# Designing a minibinder against a type I restriction enzyme subunit

Let's begin with an aspartate. It sits on a target loop between helices, followed by two phenylalanines and an arginine, so negative charge, greasy rings and positive charge lie side by side. The target is subunit R of the type I restriction enzyme EcoKI, from Clostridium, possibly just one domain of it.

The target sequence: MFSDIISVISERDKYLASLIESIDKMLLVDSFTVILKSRAIGERVVKNIILIEGITGTDEMNQKDKINLLERQDFFRDDVYRSFHTLRVFGNRAIHDELEGVFETSLMVCRVLYRVLSWYVIVYVCCDFVPSSYIEPDIIGRIAESEKRVSDAVNLVLGKAYV

Our 82-residue starting binder: MITIEVPEGVTLISIWYNPKRKRLVVQMKDERGNFLRVIIEDVTEEEFREAVERAIESQQRGDRGSRLVFVDPFGEYFFRKA

In silico complex, binder last:
């Protein structure tokens, strides 16, 4: 699933590459761990961006504040901004045992994660990177329902009305 | 009309538009690998769309310089050398 991402990142950030590799191994084994690690990956990527961009004064900020800061300073287009919060919100729900449909949710979180990592790689790591088409076993109906639940949850947390 | 001129040795990475703030955000990398960001203020959505259309037309003609390549995990415009 993430082998193209892993190969590009591994020379620059071995710790991040190892986190992504573990998700690839756990996808059909432990859906809770996949969701938790997706939050950890989101945190690492945001930390890397802050360091690359030379942003200071963030040591006391939690992940929510860091994501909001980067959006306010126009580092994140709205869909990227929402995607980082998706990783955060569902990671938090996994920690508190508040998830429904954990397997289906983990697949949706992985799709969000692949898109975020592809964006990160293109902008900050290798501008020649071409994302592959993400293809999983055929569960398209399940994915569509998970996408709706994820979108509704993110909209609730962010207080946005979507038309 | 908006035109983005990329100096020799600078790589244009991406362009995207923030409609809330009316800002065109241009991400670049210099020849040392440092990341640069240019923000163009007071850009209307129409001006942004026209700039994208011109970039697509320029690519189709084979004009020199960085080529616009659409790589879309989120609909952002990305550039590559031809």
């Amino acid at each position: 699933m993430f082998s193209d991402i892993i190969s590009v990142i591994s020379e620059r950030d071995k710790y991040l590459a190892s986190l992504i590799e573990s998700i690839d191994k756990m996808l059909l084994v432990d859906s809770f761990t996949v969701i938790l690690k997706s939050r950890a990956i989101g945190e690492r990527v945001v930390k890397n961006i802050i360091l690359i961009e030379g942003i200071t004064g963030t040591d006391e900020m939690n992940q929510k504040d860091k994501i909001n800061l980067l959006e306010r300073q126009d580092f994140f287009r709205d869909d990227v901004y929402r995607s980082f919060h998706t990783l955060r919100v569902f990671g938090n729900r996994a920690i508190h045992d508040e998830l429904e449909g954990v397997f289906e949710t983990s697949l949706m979180v992985c799709r969000v994660l692949y898109r975020v990592l592809s964006w990160y790689v293109i902008v900050y790591v290798c501008c020649d990177f071409v994302p592959s088409s993400y293809i999983e076993p055929d569960i398209i109906g399940r994915i569509a329902e998970s996408e709706k639940r994820v979108s509704d949850a993110v909209n609730l947390v962010l207080g946005k009305a979507y038309v | 009309m908006i035109t983005i001129e990329v100096p020799e040795g600078v790589t244009l990475i991406s362009i995207w538009y923030n409609p809330k703030r009316k800002r065109l955000v241009v991400q670049m990398k210099d020849e040392r690998g440092n990341f640069l960001r240019v923000i163009i203020e007071d850009v209307t959505e129409e001006e942004f769309r026209e700039a994208v259309e011109r970039a697509i037309e320029s690519q189709q003609r084979g004009d020199r310089g960085s080529r616009l390549v659409f790589v879309d995990p989120f609909g952002e415009y990305f550039f590559r050398k031809a």

All the structures and binding outcomes here come from computation, and none has been measured.

Our aspartate is the target's Asp74, and the binder faces it with strands and loops. Each trial makes several replacements in the best design so far, called the reference. The residues replaced always belong to the binder, and those they contact belong to the target.

## Trial 1

We change asparagine 18 to leucine, phenylalanine 74 to tyrosine and phenylalanine 79 to methionine. Asn18 hydrogen-bonds to Asp74, the binder's Phe74 lies against Asp79, Arg115 and Trp119, and Phe79 grazes Cys127.

These replacements severely compromise predicted affinity, and no reliable pose emerges. Leucine cannot hydrogen-bond to the aspartate, which may matter, but we cannot separate the three changes.

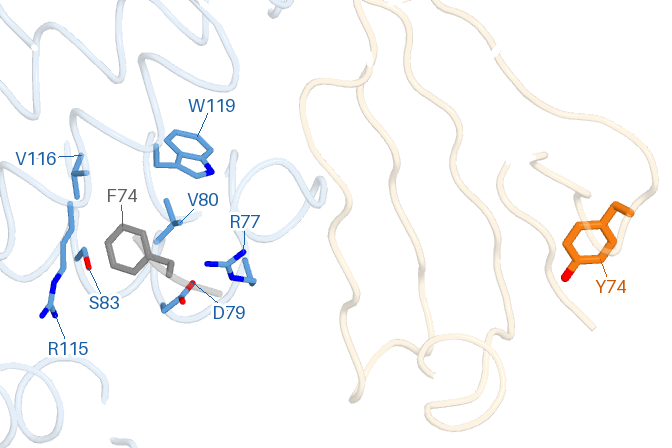
Phenylalanine 74 to tyrosine, laid onto the reference pose near Arg77, Asp79, Arg115 and Trp119, with the old side chain gray, the new one orange and target residues blue. Throughout, dashed lines are the polar contacts of just the one model drawn; the text counts only contacts that most of the models share.

## Trial 2

Now take arginine 21 to methionine, phenylalanine 74 to isoleucine and glutamate 76 to aspartate. Arg21, on a loop, forms salt bridges with Glu71 and Asp74. Phe74 rests on Trp119 and its neighbors, while Glu76 pairs with Arg77 and hydrogen-bonds to Trp119.

Applied to the reference, this set strongly disfavors binding in the model. The placement becomes uncertain, plausibly because methionine has no charge and aspartate has less reach.

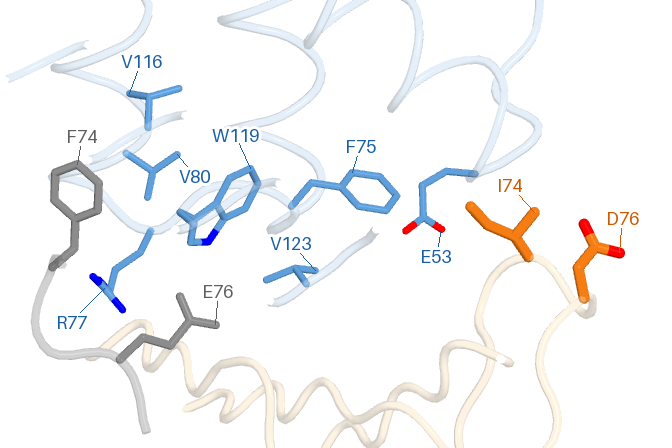
Phenylalanine 74 to isoleucine and glutamate 76 to aspartate, overlaid on the reference pose near Arg77 and Trp119.

## Trial 3

Here we change arginine 21 to glutamate, valine 71 to asparagine and phenylalanine 78 to tyrosine. Arg21 holds its acidic partners, Val71 has no lasting contact, and Phe78 leans on Ile122.

Carrying these, the binder is greatly impaired in predicted binding and has no dependable pose. Charge reversal is the natural suspect, since Glu21 would face Glu71 and Asp74.

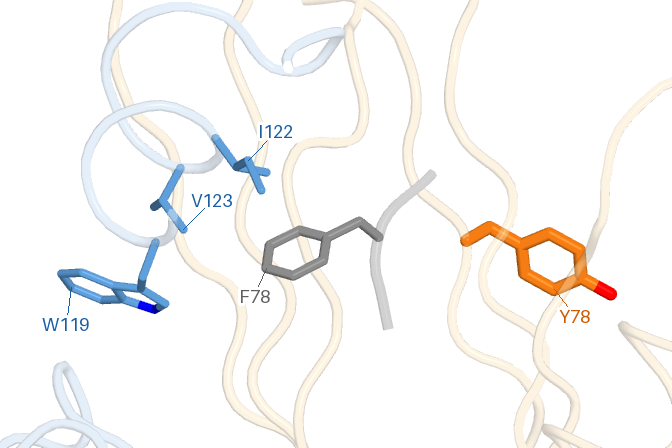
Phenylalanine 78 to tyrosine, overlaid on the reference pose beside Trp119, Ile122 and Val123.

## Trial 4

Next come arginine 37 to phenylalanine, glutamate 76 to alanine and phenylalanine 78 to tyrosine. From the third strand, Arg37 hydrogen-bonds to the backbone of Gln73 and Asp74. Glu76 pairs with Arg77, and Phe78 touches Ile122.

According to the prediction, the binder becomes far worse at holding the target. Its position is unresolved, perhaps because Phe37 and Ala76 give up polar links to both ends of the loop.

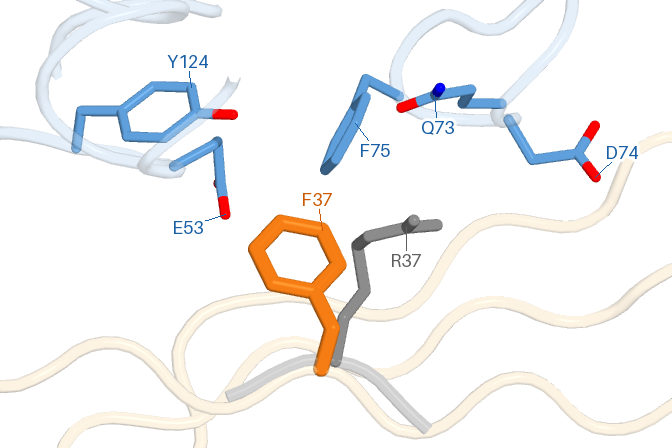
Arginine 37 to phenylalanine, with Gln73, Asp74 and Phe75.

## Trial 5

We try tryptophan 16 to phenylalanine, phenylalanine 74 to histidine and phenylalanine 79 to arginine. Trp16, on the first strand, covers Asp74, Phe76 and Arg77. Phe74 meets Arg115 and Trp119, and Phe79 brushes Cys127.

The replacements sharply compromise computed affinity, leaving no trustworthy complex. Smaller rings at 16 and 74 may cover too little surface, though Arg79 could also be responsible.

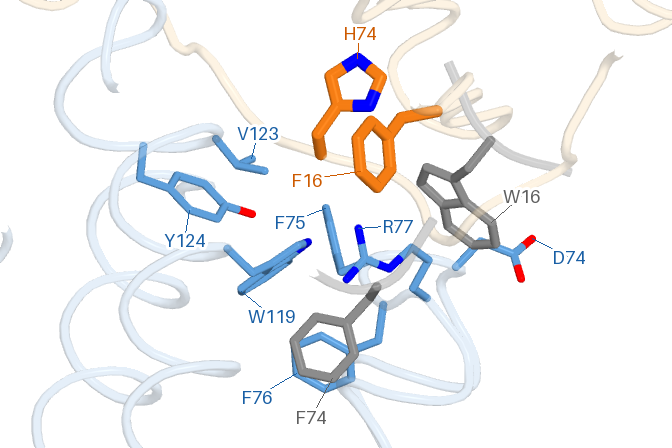
Tryptophan 16 to phenylalanine and phenylalanine 74 to histidine, with Asp74, Phe76, Arg77 and Trp119.

## Trial 6

Consider arginine 21 to glutamate, glycine 75 to aspartate and phenylalanine 78 to tryptophan. Arg21 bridges Glu71 and Asp74, Gly75 just reaches Arg77, and Phe78 sits on Ile122.

This combination is predicted to disfavor binding heavily, and the pose is unreliable. Glu21 has now fared badly with different companions, which strengthens the case for charge repulsion.

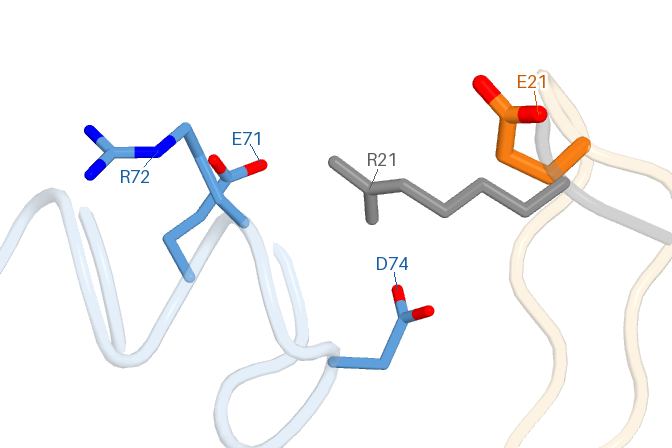
Arginine 21 to glutamate, with Glu71, Arg72 and Asp74.

## Trial 7

We change tryptophan 16 to arginine, glutamine 27 to arginine and phenylalanine 78 to tyrosine. Trp16 lies over the target loop, Gln27 on the second strand skims Glu53 and Val123, and Phe78 contacts Ile122.

With these, the binder is improved in predicted binding and becomes the reference. Arg16 forms a salt bridge with Asp74. Arg27 pairs with Glu53, hydrogen-bonds to Tyr124 and the Phe75 backbone, and rests on Val123. Tyr78 keeps Ile122 and adds a hydrogen bond to Arg77. These links probably outweigh those lost elsewhere, including the bridge from Arg21 to Asp74.

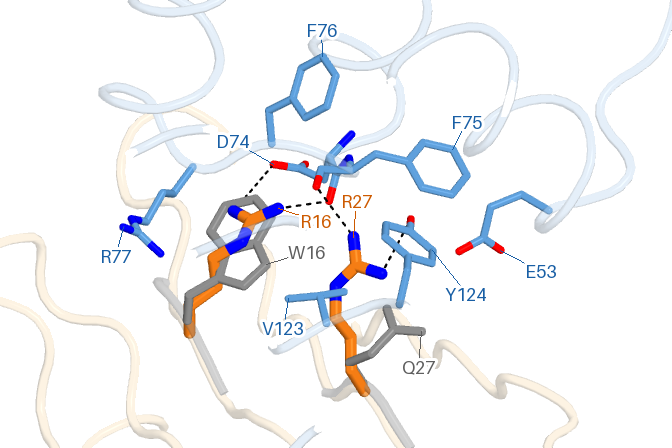
Tryptophan 16 to arginine and glutamine 27 to arginine, with Glu53, Asp74, Phe75, Arg77 and Tyr124.

## Trial 8

Now we make isoleucine 13 to arginine, aspartate 72 to tyrosine and arginine 80 to isoleucine. Ile13 touches Cys127, and Asp72 forms a salt bridge with Arg77. Arg80 lightly contacts the loop from Cys127 to Pro131.

The prediction makes this binder much worse at holding the target, with no convincing arrangement. Losing an acidic partner for Arg77 could contribute, as could putting a charge against Cys127.

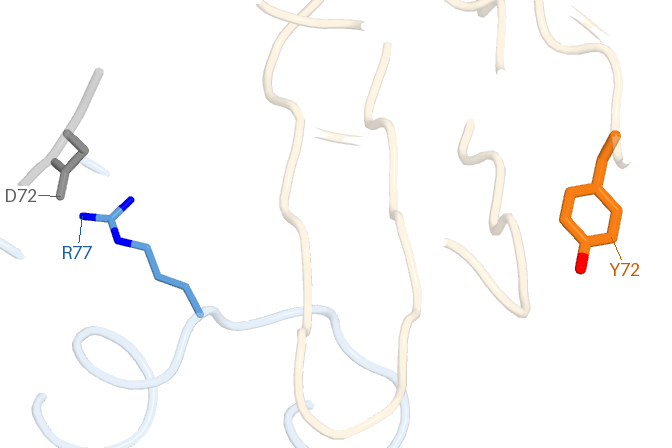
Aspartate 72 to tyrosine, overlaid on the reference pose beside Arg77.

## Trial 9

Take valine 25 to isoleucine, leucine 36 to glutamate and serine 66 to isoleucine. Only Val25 has a steady contact, against Asp74.

The replacements compromise predicted affinity. Ile25 still touches Asp74, the other two remain clear of the target, and Arg21 even regains its bridge to Asp74. The contacts do not explain this loss.

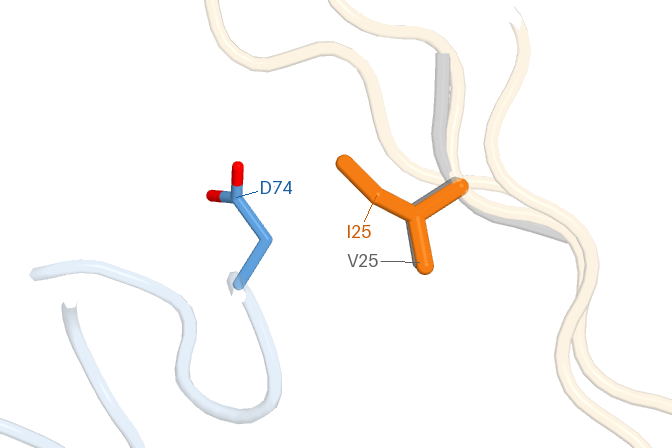
Valine 25 to isoleucine, beside Asp74.

## Trial 10

We change arginine 16 to histidine, arginine 27 to glutamate and arginine 37 to isoleucine. These arginines hydrogen-bond to the backbone of Asp74, Phe75 and Gln73, respectively, and the first two also pair with Asp74 and Glu53.

Applied to the reference, the set strongly disfavors modelled binding, and no clear pose remains. It likely strips too much positive charge from an acidic patch while placing Glu27 near Glu53.

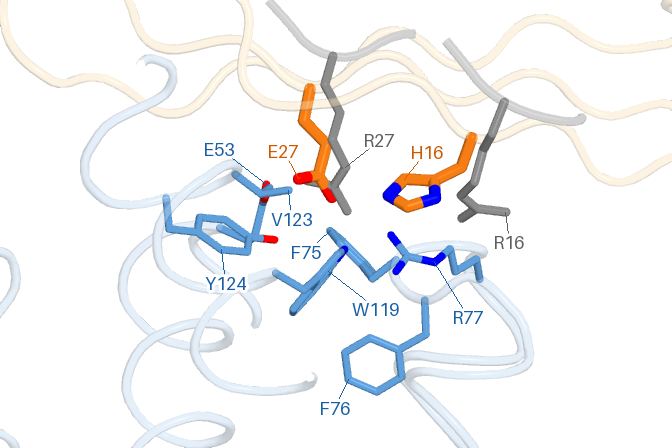
Arginine 27 to glutamate and arginine 16 to histidine, overlaid on the reference pose near Glu53, Phe75 and Arg77.

## Trial 11

Next are arginine 16 to tryptophan, aspartate 63 to proline and phenylalanine 74 to tyrosine. Arg16 pairs with Asp74, Asp63 has no steady contact, and the binder's Phe74 now rests on Asp79.

Carrying these, the binder is improved in computed binding, so we adopt it as the reference. Trp16 again covers Asp74, Phe76 and Arg77. Tyr74 lies against Arg77, Asp79 and Arg115, hydrogen-bonding to the last, while Pro63 stays clear. Arg21 recovers its bridge to Asp74, though Arg27 loses its bridge to Glu53. Broader aromatic contact may explain the gain, and tyrosine alone seems an unlikely cause of the first trial's loss.

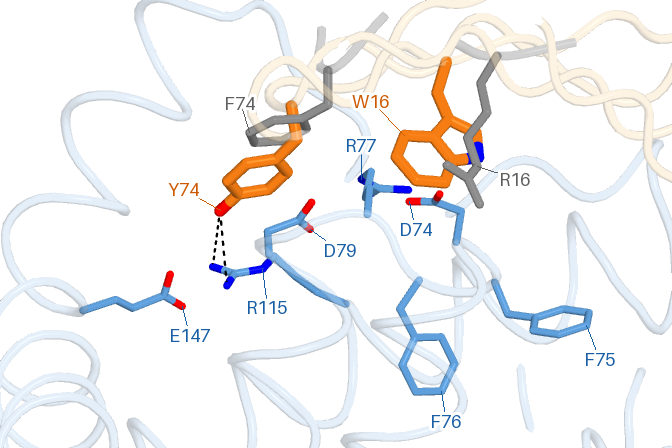
Arginine 16 to tryptophan and phenylalanine 74 to tyrosine, with Asp74, Phe76, Arg77, Asp79 and Arg115.

## Trial 12

We try tryptophan 16 to tyrosine, arginine 21 to glutamine and arginine 27 to phenylalanine. Trp16 spans the target loop, Arg21 binds Glu71 and Asp74, and Arg27 reaches Val123 and the Phe75 backbone.

According to the prediction, this binder is far worse at holding the target. It finds no settled position, perhaps because glutamine cannot make salt bridges and a phenyl ring cannot replace Arg27's hydrogen bond.

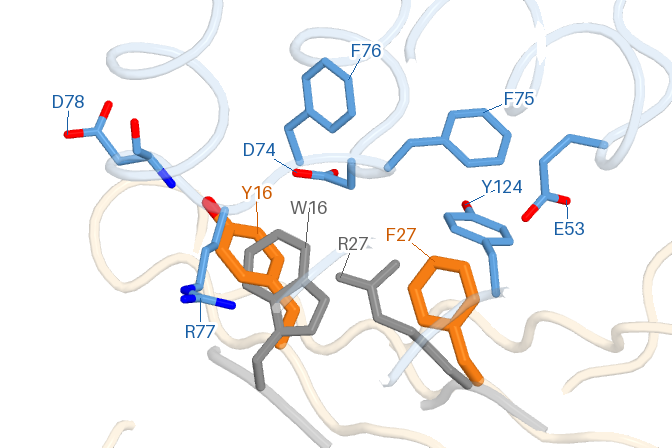
Arginine 27 to phenylalanine and tryptophan 16 to tyrosine, overlaid on the reference pose near Glu53, Asp74, Phe75 and Phe76.

## Trial 13

Here we change isoleucine 13 to leucine, arginine 21 to lysine and arginine 37 to lysine. Ile13 grazes Ile122 and Val123, Arg21 pairs with Glu71 and Asp74, and Arg37 binds the backbone of Gln73 and Asp74.

The replacements boost predicted affinity, giving us a new reference. Leu13 settles on Cys127, Lys21 keeps both salt bridges, and Lys37 retains the Gln73 hydrogen bond. Elsewhere, Arg80 gains a bond to the Cys127 backbone, while Asn18 loses its bond to Asp74. Preserved charge with a better fit around Cys127 is one possible explanation.

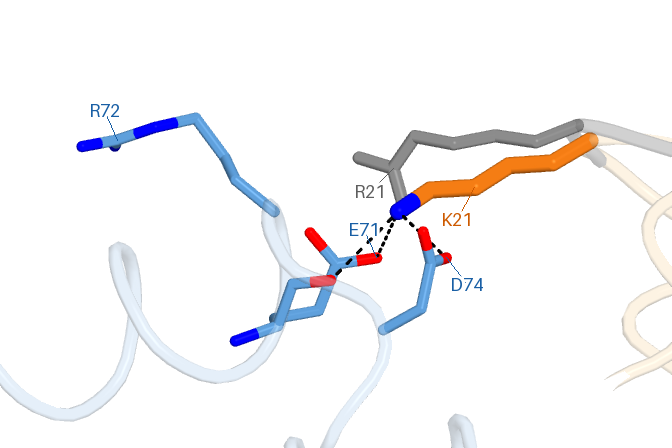
Arginine 21 to lysine, with Glu71, Arg72 and Asp74.

## Trial 14

Consider tryptophan 16 to phenylalanine, valine 69 to alanine and proline 73 to glutamate. Trp16 contacts Phe76 and Arg77, and the other two have no lasting partners.

Together they disfavor binding in the model. Phe16 touches the same residues, and Ala69 and Glu73 gain none, so the contacts offer little explanation. The smaller ring or changes within the binder's fold may be responsible.

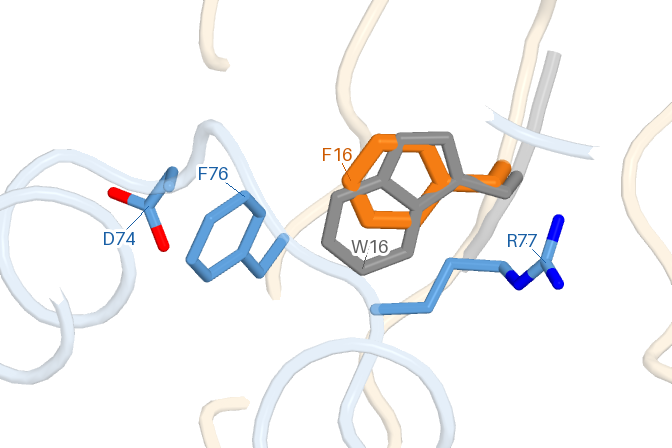
Tryptophan 16 to phenylalanine, with Asp74, Phe76 and Arg77.

## Trial 15

We make phenylalanine 35 to leucine, phenylalanine 70 to glutamine and arginine 80 to tyrosine. Phe35 lies on Ile52 and Tyr124, and Phe70 brushes Pro131. Arg80 hydrogen-bonds to the backbone of Cys127, Asp128 and Phe129.

With these, the binder is impaired in predicted binding. Leu35 loses Ile52, Gln70 makes only glancing contacts, and Tyr80 merely rests on Asp128. The lost hydrogen bonds and reduced nonpolar contact probably both matter.

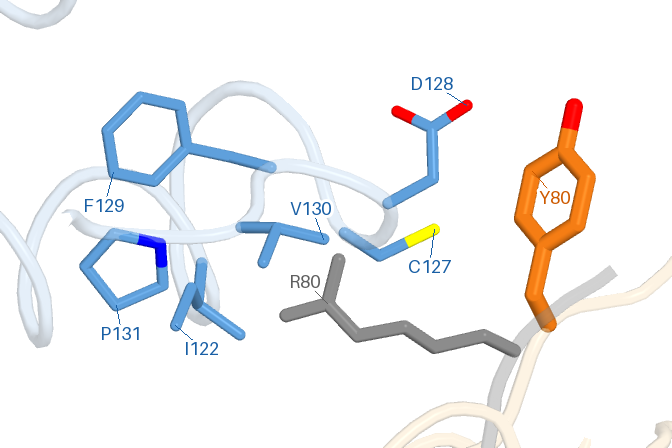
Arginine 80 to tyrosine, with Cys127, Asp128 and Phe129.

## Trial 16

We change tryptophan 16 to arginine, arginine 27 to glutamine and lysine 37 to arginine. Trp16 covers Phe76 and Arg77, while Arg27 and Lys37 bind the backbone of Phe75 and Gln73, respectively.

The prediction makes the binder much worse at holding the target, with no credible pose. Yet each incoming residue has served in an earlier reference. Context seems to matter: Arg16 may need Arg27 alongside it.

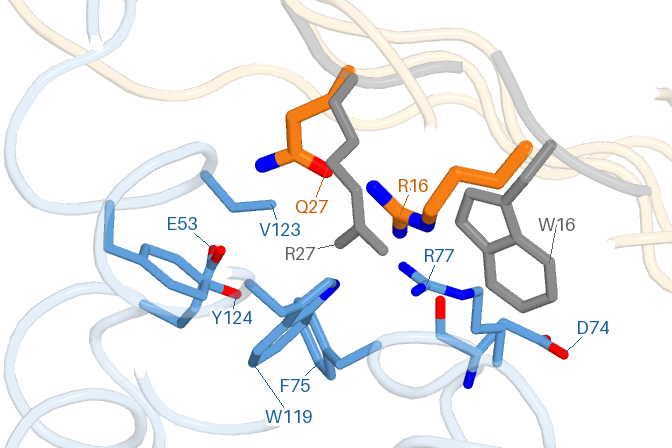
Tryptophan 16 to arginine and arginine 27 to glutamine, overlaid on the reference pose near Glu53, Asp74, Phe75 and Arg77.

## What this target wants

The best design comes from trial 13. It has a confidently modelled interface and is predicted to bind far better than the start.

Its sequence: MITIEVPEGVTLLSIWYNPKKKRLVVRMKDERGNFLKVIIEDVTEEEFREAVERAIESQQRGPRGSRLVFVDPYGEYYFRKA

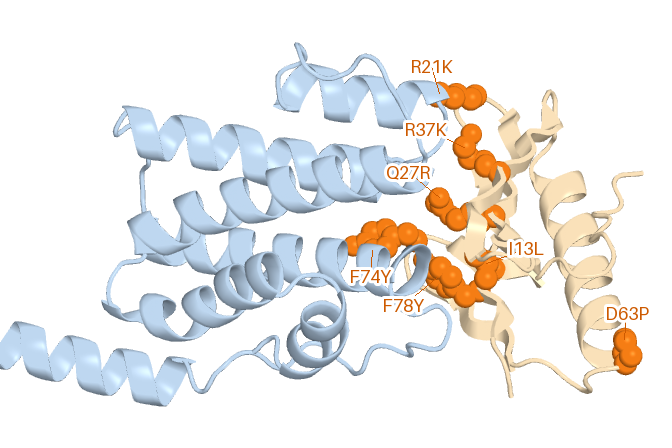
The whole final complex, with the target pale blue, the binder pale orange and side chains that differ from the start as orange spheres.

Since replacements always came in groups, advice on single positions is inference. The predictions favor positive side chains around the target's Glu71 and Asp74: lysine or arginine at binder positions 21 and 37, supported by Arg23. They also favor arginine at 27 and 80, where it can reach the target's backbone.

The target's Arg77 is best met by the binder's acidic Asp72 and Glu76, together with Trp16 and tyrosines at 74 and 78, which combine broad rings with hydrogen bonding. The binder's Leu13 and Phe35 supply nonpolar contact with Cys127, Ile52 and Tyr124.

The predictions argue against neutral or acidic residues at binder positions 21 and 37, smaller rings at 16, giving up Arg27, and removing the acids that face the target's Arg77.